Biochemist: The target is a bacterial HipA N-terminal subdomain 1 domain-containing protein: MKQAGIFVNDVFCGILTEDEEGFHFAYDKSYLERKDAAPVSPTMPLTQRQYDKEMMFPVFDGLIPEGWLLDIASSSWKINPRDRMSLLMACCKDCIGNISVKPMSHE

The binder is a nanobody, numbered sequentially along its chain, and starts as: EVQLVESGGGVVQPGGSLRLSCVASRISVRKNMMAWYRQTPGNQRDWLATIDIKGDTTYADSVKGRFTVSRDNAKNTVYLQMNSLRPEDTALYYCRDLTLDYWGQGTLVTVSS

Computed backbone of the complex, before any changes:
């Protein structure tokens, strides 16, 4: 099981989890109560606290660098390019845009 | 079984400082993402600050620059250093283990004007 904290505009937004059943995202209850809260994606509105998919959510998958940066990650860090969760946690500490990803466990 | 115990709350004048402590048992604060929240009467708990497993910290805008979260692994303790306190900082302050979703009982901070 792998977990990452998701931050939107430096505000703790929720937890992304990968397990044997797939990928799970849950908004933090404190985040849902904010007047200025924005969903992480139009397909993941604040009206639902938890989302489950078999594959990485597109909004988070789109944060992973492509091209030469992905080549460096796979060749230097020996991360399988298909392991999107490990790539996200390794490469996206201060990702482009308003979303940041922080690992919650070492393994 | 897992226990988080906050302490260090009290009464302080505006502009003052306090350091809150959160002592953990049966878990390692080094291995988990830890956070501080606060709650005023009639309101939900508000997220204030997080310290991750690498020691990186993130703060809510309302406390950035005034509050600092830190960790002492030898004492299995997370701290919240609160400076330049304001009357609106009056609240019950909670420590939370985000990884395991455990909460402490809270410690009261009162900033009297």
């Amino acid at each position: 099981m792998k977990q990452a904290g998701i931050f939107v505009n430096d505000v703790f937004c929720g937890i992304l989890t990968e397990d044997e059943e797939g990928f799970h995202f849950a908004y933090d209850k404190s985040y849902l109560e904010r007047k200025d809260a924005a969903p992480v994606s139009p397909t993941m509105p604040l009206t639902q606290r938890q989302y489950d998919k078999e594959m990485m959510f597109p909004v988070f998958d789109g944060l992973i660098p492509e091209g030469w940066l992905l080549d460096i990650a796979s060749s230097s860090w020996k991360i399988n390019p298909r392991d999107r969760m490990s790539l996200l946690m390794a490469c996206c500490k201060d990702c482009i845009g308003n979303i940041s990803v922080k690992p919650m466990s070492h393994e | 079984e897992v226990q988080l115990v906050e302490s260090g709350g009290g009464v302080v004048q505006p502009g003052g400082s306090l350091r809150l402590s959160c002592v953990a048992s049966r878990i390692s604060v080094r291995k988990n993402m830890m956070a501080w929240y606060r709650q005023t009467p009639g309101n939900q708990r508000d997220w204030l600050a997080t310290i991750d497993i690498k020691g990186d910290t993130t703060y809510a805008d309302s406390v950035k620059g005034r509050f600092t979260v830190s960790r002492d692994n030898a004492k299995n303790t997370v701290y919240l250093q609160m400076n330049s306190l304001r009357p609106e900082d009056t609240a019950l302050y909670y420590c939370r283990d985000l990884t395991l979703d455990y909460w402490g009982q809270g410690t009261l901070v009162t900033v009297s004007s």

Where do they meet?

Structural biologist: Mainly on the target's strands and loops. From the nanobody's framework, Trp47 rests on target Val11 and Phe12, and Tyr37 hydrogen-bonds to target Asp28. CDR3 pairs Arg96 with that aspartate and lays Leu98 against Phe12. CDR2 reaches target Phe7 and, along with Met33 of CDR1, the target's tail, which runs from Lys102 to Glu107. Every structure and effect here is computed, with outcomes based on how a structure prediction model rates the interface, and nothing is measured.

Biochemist: What does Asn32→His + Ile53→Val do?

Structural biologist: It is predicted to stabilize the complex, and becomes the working design. Position 32, in CDR1, only grazes target Met104 either way. In CDR2, the shorter Val53 keeps target Pro103 and Ser105 but releases Met104 and His106. Meanwhile, binder Met33 gains contact with target Phe7 and a backbone hydrogen bond to Met104, and binder Asp56 pairs with target Lys93. Less bulk may let the tail settle closer, though neither swap is isolated.

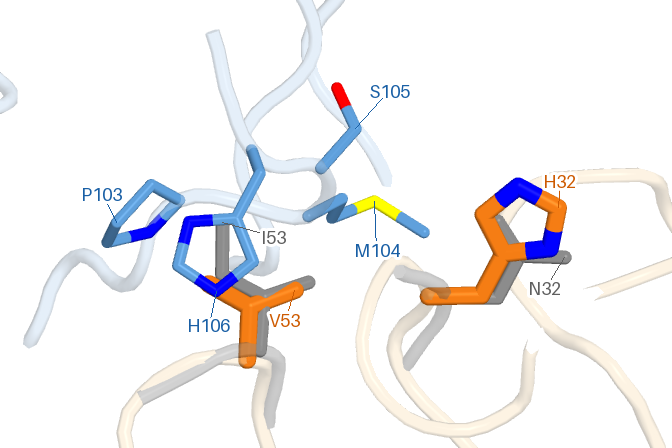
Ile53→Val and Asn32→His beside target Pro103 to His106, with old side chains gray, new ones orange and target residues blue. The close-ups each come from a single predicted structure, whose polar contacts are dashed; only those that persist from model to model count as bonds in the text.

Biochemist: And Leu98→Thr + Thr99→Asp, in CDR3?

Structural biologist: A large predicted loss, with no reliable placement of the nanobody. Leu98 covers target Phe12, and Thr99 hydrogen-bonds to the backbone of target Met104. A smaller polar group and a new charge probably suit this greasy patch poorly.

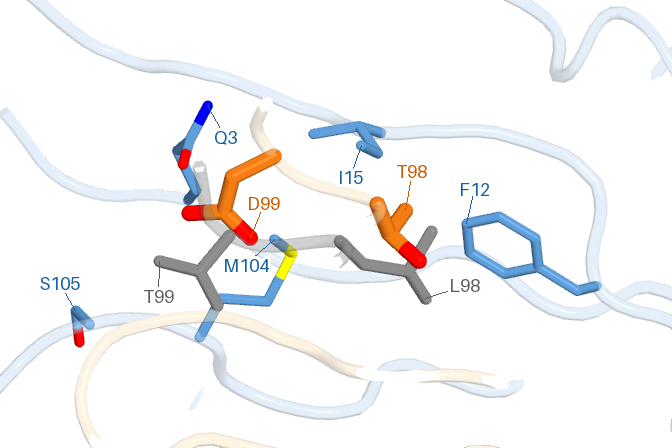
Thr99→Asp and Leu98→Thr with target Phe12, Met104 and Ser105.

Biochemist: How about two glutamates, Met33→Glu + Lys54→Glu?

Structural biologist: They are predicted to impair binding severely, leaving the docking uncertain. Reversing the charge at CDR2 position 54 could relieve repulsion from target Lys93. But Met33 nestles among target Phe7, Lys102 and Met104, where burying a carboxylate is likely costly.

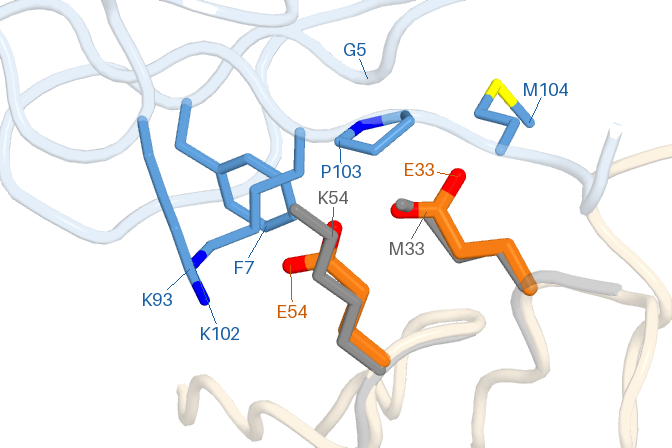
Met33→Glu and Lys54→Glu overlaid on the earlier pose, with target Phe7, Lys93, Lys102 and Met104.

Biochemist: What about Asp56→Tyr + Arg96→His + Leu98→Ile?

Structural biologist: That is predicted to destabilize the complex greatly, and no trustworthy arrangement emerges. It removes the partners for salt bridges to target Lys93 and Asp28, and reshapes the side chain on target Phe12. Any of these could matter.

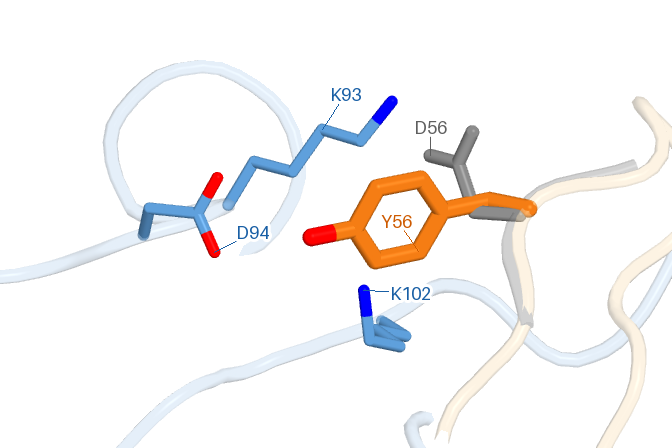
Asp56→Tyr superimposed on the earlier pose, near target Lys93, Asp94 and Lys102.

Biochemist: And Thr50→Ala + Val53→Asn, both in CDR2?

Structural biologist: The predicted loss is large. Ala50 still meets target Phe7, but polar Asn53 only brushes the tail that valine lies against. Binder Met33, Tyr37 and Trp47 lose hydrogen bonds, and binder Asp61 nears the like-charged target Asp10, suggesting the whole nanobody shifts.

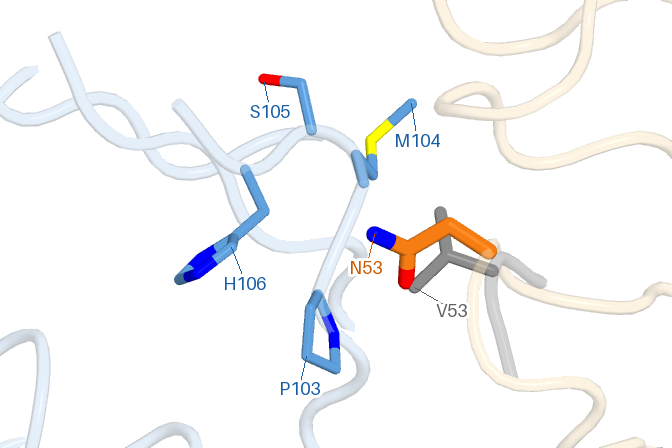
Val53→Asn beside target Pro103 to His106.

Biochemist: What follows from Val53→Ile + Asp56→Ala?

Structural biologist: A steep predicted loss. Ile53 regains target Met104 and His106, and binder Thr58 hydrogen-bonds to target Lys102, but alanine cannot keep the salt bridge to target Lys93. Losing that pairing may cost more than the added contacts repay.

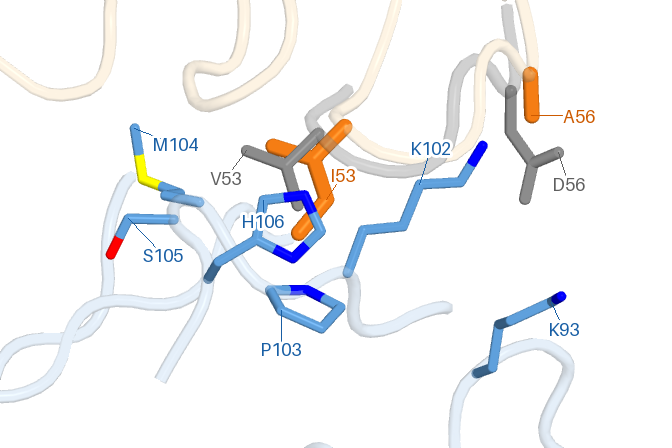
Val53→Ile and Asp56→Ala with target Lys93 and Lys102 to His106.

Biochemist: How does Lys54→Tyr + Thr58→Asn fare?

Structural biologist: It is predicted to improve binding greatly, and is the new working design. Tyrosine replaces a positive charge beside target Lys93 with a ring that lies against that lysine and Pro103. Asn58, also in CDR2, keeps target Phe7 while its amide hydrogen-bonds to target Lys102 and the Asp10 backbone. Relieved repulsion and better polar pairing could both contribute.

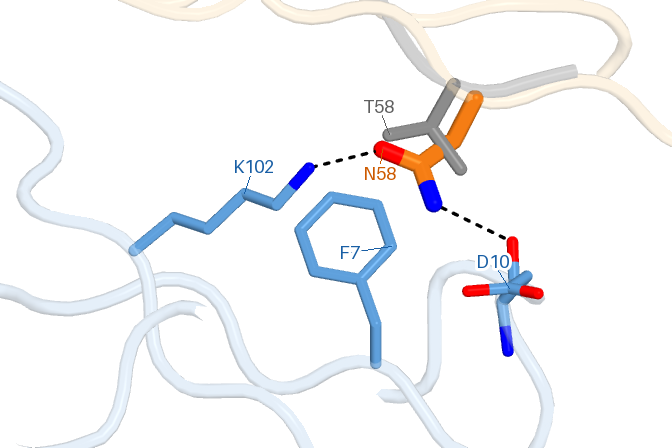
Thr58→Asn with target Phe7, Asp10 and Lys102.

Biochemist: And Asp52→Asn + Leu98→Gly?

Structural biologist: A heavy predicted loss, without a dependable docking. Asp52, in CDR2, sits against target Lys102, and asparagine keeps its shape without its charge. Glycine offers no side chain to cover target Phe12, which seems the harsher change.

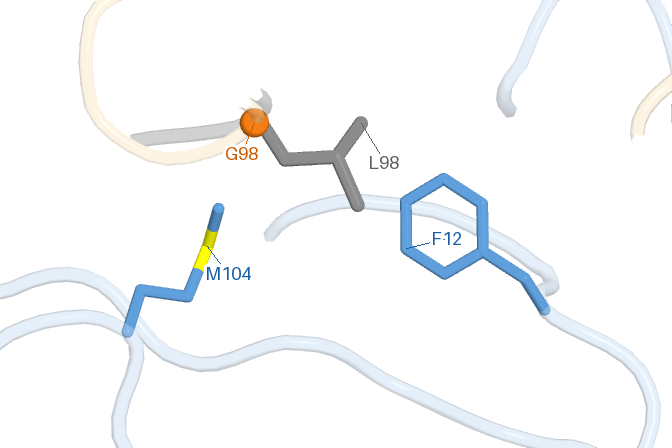
Leu98→Gly laid onto the earlier pose, with target Phe12 and Met104.

Biochemist: What about Ser28→Thr + Asp52→Asn + Thr99→Asn?

Structural biologist: This is a predicted gain, and the working design takes all three. Binder position 28, in CDR1, makes no lasting contact. Asn52 trades contact with target Lys102 for a hydrogen bond to the Pro103 backbone, which its amide can donate and aspartate cannot. Asn99 holds target Met104 as threonine does. Binder Arg30 takes over from Lys31 at target His106, while binder Met33 loses its backbone bond. Credit is uncertain, but Asn52 is tolerated here, which points to Gly98 in the previous candidate.

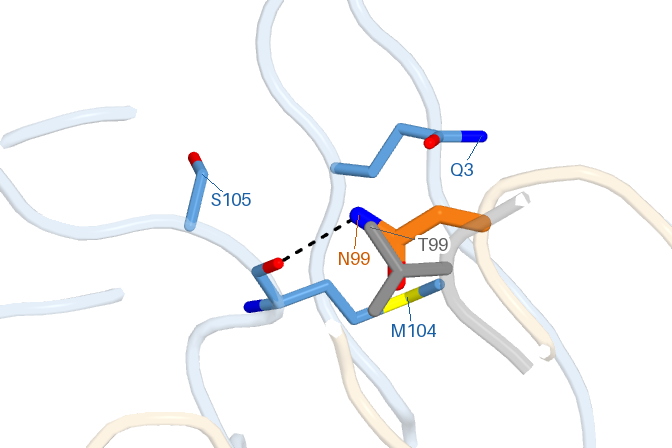
Thr99→Asn with target Gln3, Met104 and Ser105.

Biochemist: And Gly55→Ala + Leu100→Asp?

Structural biologist: The prediction is essentially unchanged, so the working design stays. Neither position, in CDR2 and CDR3 respectively, touches the target consistently before or after, which probably explains the indifference.

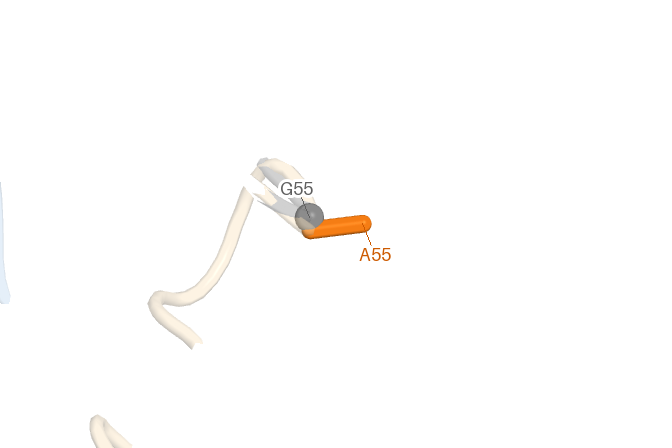
Gly55→Ala, with no target residue near enough to draw.

Biochemist: What happens with Val53→Gln + Tyr54→Phe + Asp56→Phe?

Structural biologist: They are predicted to destabilize the complex sharply. Gln53 keeps only target Met104, dropping Ser105 and His106. In the working design, Tyr54 now reaches target His106 and hydrogen-bonds to the Glu107 backbone; phenylalanine, lacking the hydroxyl, retains just Pro103. Position 56 skims target Lys102 either way. The grip on the tail's end seems to loosen.

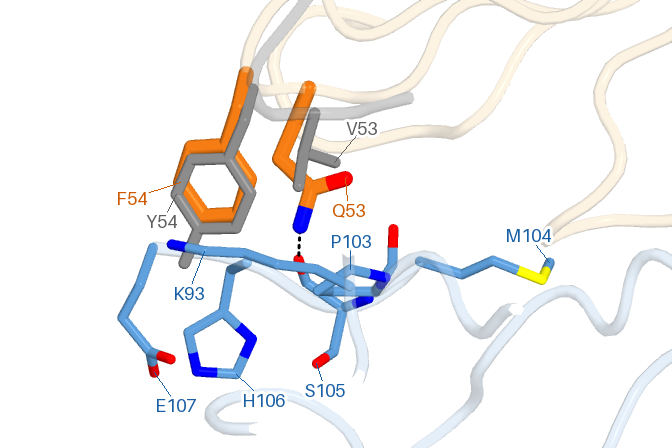
Val53→Gln and Tyr54→Phe with target Lys93 and Pro103 to Glu107.

Biochemist: And Asn52→Phe + Leu98→Val?

Structural biologist: This pair is predicted to impair binding considerably. Phe52 leans on target Phe7 and Lys102 but forfeits the Pro103 backbone bond, and Val98 still meets target Phe12. Binder Asp56 and Asn58 gain polar contacts, yet Met33 loses target Lys102 and Tyr37 loses target Asp28. The added bulk may displace the framework.

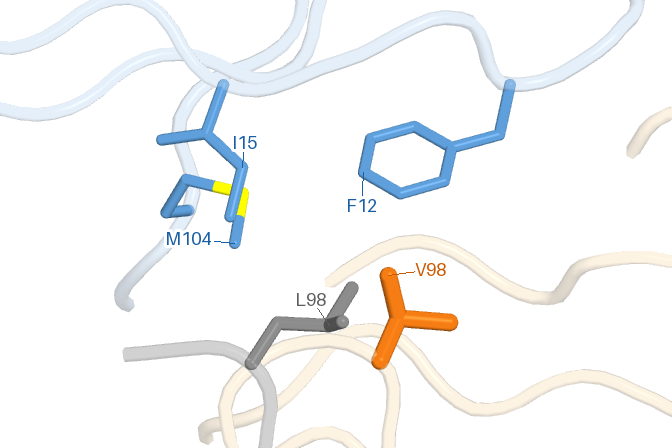
Leu98→Val with target Phe12, Ile15 and Met104.

Biochemist: How about Met33→Phe + Tyr54→Glu + Asn58→Leu?

Structural biologist: A major predicted loss, with the binding mode unresolved. A rigid ring replaces the flexible methionine against target Lys102 and Met104, the tyrosine on the tail goes, and the residue beside target Phe7 loses its amide. Their effects cannot be separated here.

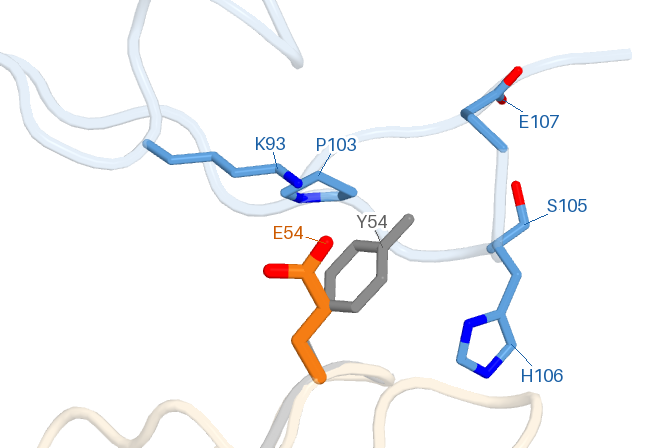
Tyr54→Glu overlaid on the earlier pose, with target Lys93, Pro103, His106 and Glu107.

Biochemist: What does Val53→Ile + Asn99→Asp give?

Structural biologist: It is predicted to destabilize the complex substantially. Ile53 touches only target Met104, and Asp99 hydrogen-bonds to the backbone of target Ser105 instead of Met104. Binder Arg30 and Tyr54 lose their bonds to target His106 and Glu107, so the tail appears to slip.

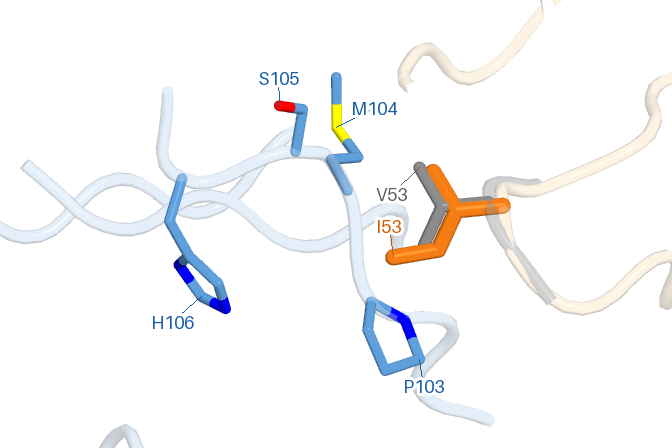
Val53→Ile alongside target Pro103 to His106.

Biochemist: And Asp56→Trp + Leu98→Pro?

Structural biologist: The predicted loss is severe, and the model finds no convincing fit. Tryptophan adds bulk where aspartate just grazes target Lys102. Proline removes the leucine from target Phe12 and may also distort CDR3.

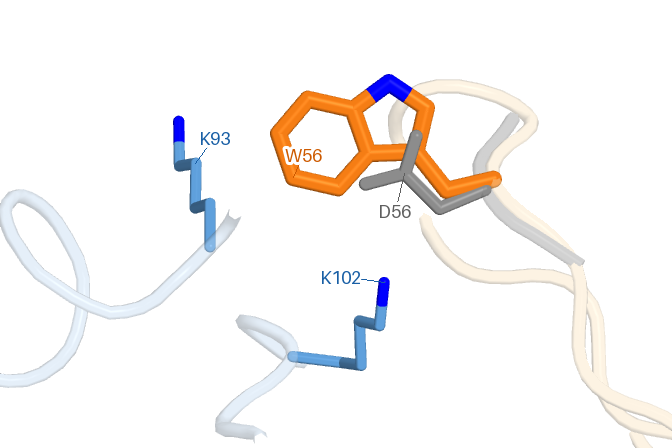
Asp56→Trp superimposed on the earlier pose, near target Lys93 and Lys102.

Biochemist: What about Lys31→Pro + Leu98→Tyr?

Structural biologist: That is predicted to impair binding greatly. Position 31, in CDR1, has little contact either way. Tyr98 reaches target Met104 as well as Phe12, but binder Arg30 loses its backbone bond to target His106, and framework Tyr37 and Trp47 lose packing. A crowding ring or a stiffened CDR1 could be responsible.

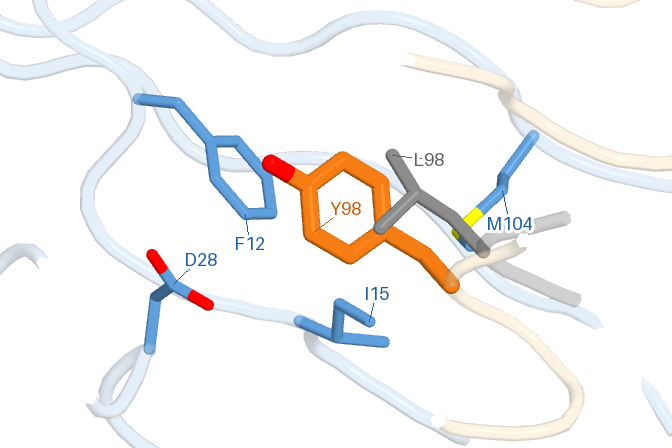
Leu98→Tyr with target Phe12, Ile15, Asp28 and Met104.

Biochemist: And in CDR1, Arg30→Ser + Lys31→Arg + Met33→Ile?

Structural biologist: A large predicted loss, with no credible placement. Arg30 hydrogen-bonds to target His106, whereas Lys31 only skims the tail. Branched isoleucine may fit poorly where methionine lies against target Lys102 and Met104.

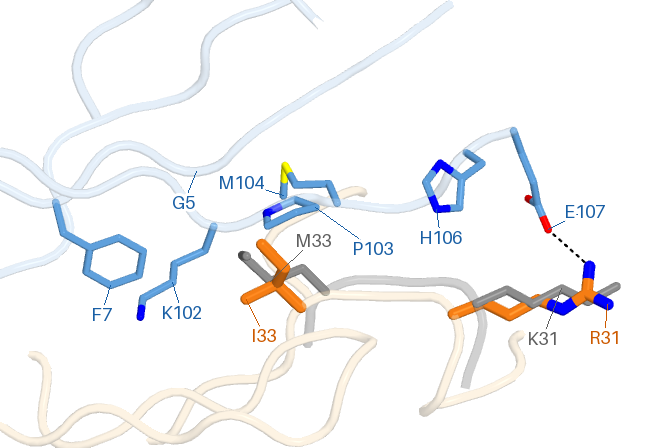
Met33→Ile and Lys31→Arg with target Phe7, Lys102, Met104 and His106.

Biochemist: How does Val53→Ile + Asn99→Thr compare?

Structural biologist: Restoring these starting residues is predicted to destabilize the complex, though less than Ile53 with Asp99. Ile53 spans target Pro103 to His106, and Thr99 keeps the bond to the Met104 backbone but stops packing there. Binder Arg30 and Tyr54 again lose bonds to the tail. The milder loss suggests threonine suits position 99 better than aspartate.

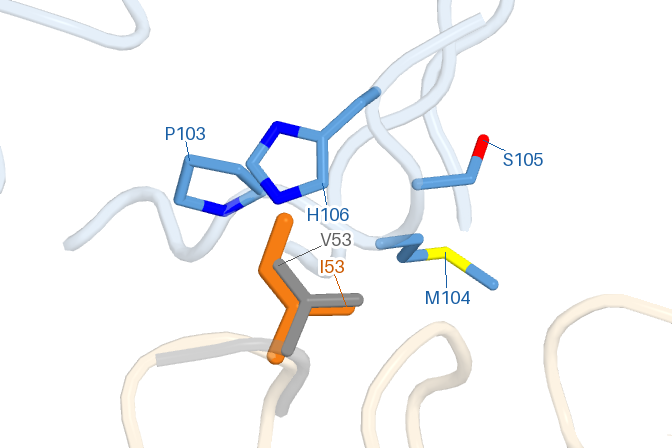
Val53→Ile next to target Pro103, Met104, Ser105 and His106.

Biochemist: And Arg30→Trp + Tyr54→Glu?

Structural biologist: There is no appreciable predicted change, and the working design stands. Trp30 lets go of target His106. Glu54 gives up His106 and Glu107 but keeps Pro103 and forms a salt bridge with target Lys93, while binder Asn58 bonds to target Lys102. The gains may offset the losses. This also hints that Glu54 is not the main problem in the earlier candidates containing it.

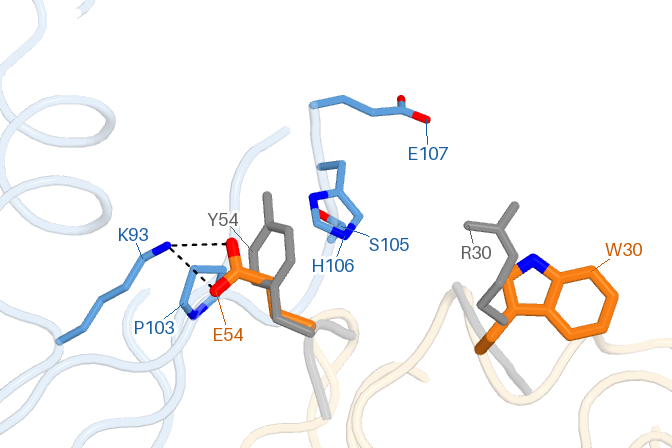
Tyr54→Glu and Arg30→Trp with target Lys93, Pro103, His106 and Glu107.

Biochemist: Which design comes out best overall?

Structural biologist: The one carrying Ser28→Thr + Asn32→His + Asp52→Asn + Ile53→Val + Lys54→Tyr + Thr58→Asn + Thr99→Asn. It is a large predicted gain over the start, with a confidently modelled interface: EVQLVESGGGVVQPGGSLRLSCVASRITVRKHMMAWYRQTPGNQRDWLATINVYGDTNYADSVKGRFTVSRDNAKNTVYLQMNSLRPEDTALYYCRDLNLDYWGQGTLVTVSS

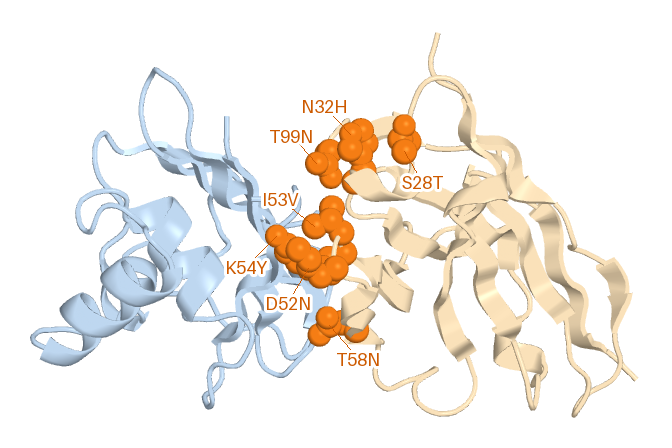
The whole final complex, target pale blue and binder pale orange, with side chains that differ from the start as orange spheres.

Biochemist: So what does this target want from a binder?

Structural biologist: The predictions favor hydrophobic cover for its Phe7, Val11 and Phe12, from binder Trp47, Thr50 and Leu98, with binder Tyr37 and Arg96 engaging its Asp28. Along its tail they favor flexible Met33, compact Val53, and neutral amides at 52 and 99 that bond to backbone. Asparagine suits 58, and 54 takes tyrosine, or apparently glutamate, rather than a lysine facing target Lys93. Binder positions 30, 55 and 100 look more forgiving.

They disfavor aspartate at 99 and larger or polar residues at 53, and every candidate replacing Met33, Asp56 or Leu98 is a large predicted loss. Since swaps always come in groups, these preferences are inferences, and real binding remains unknown.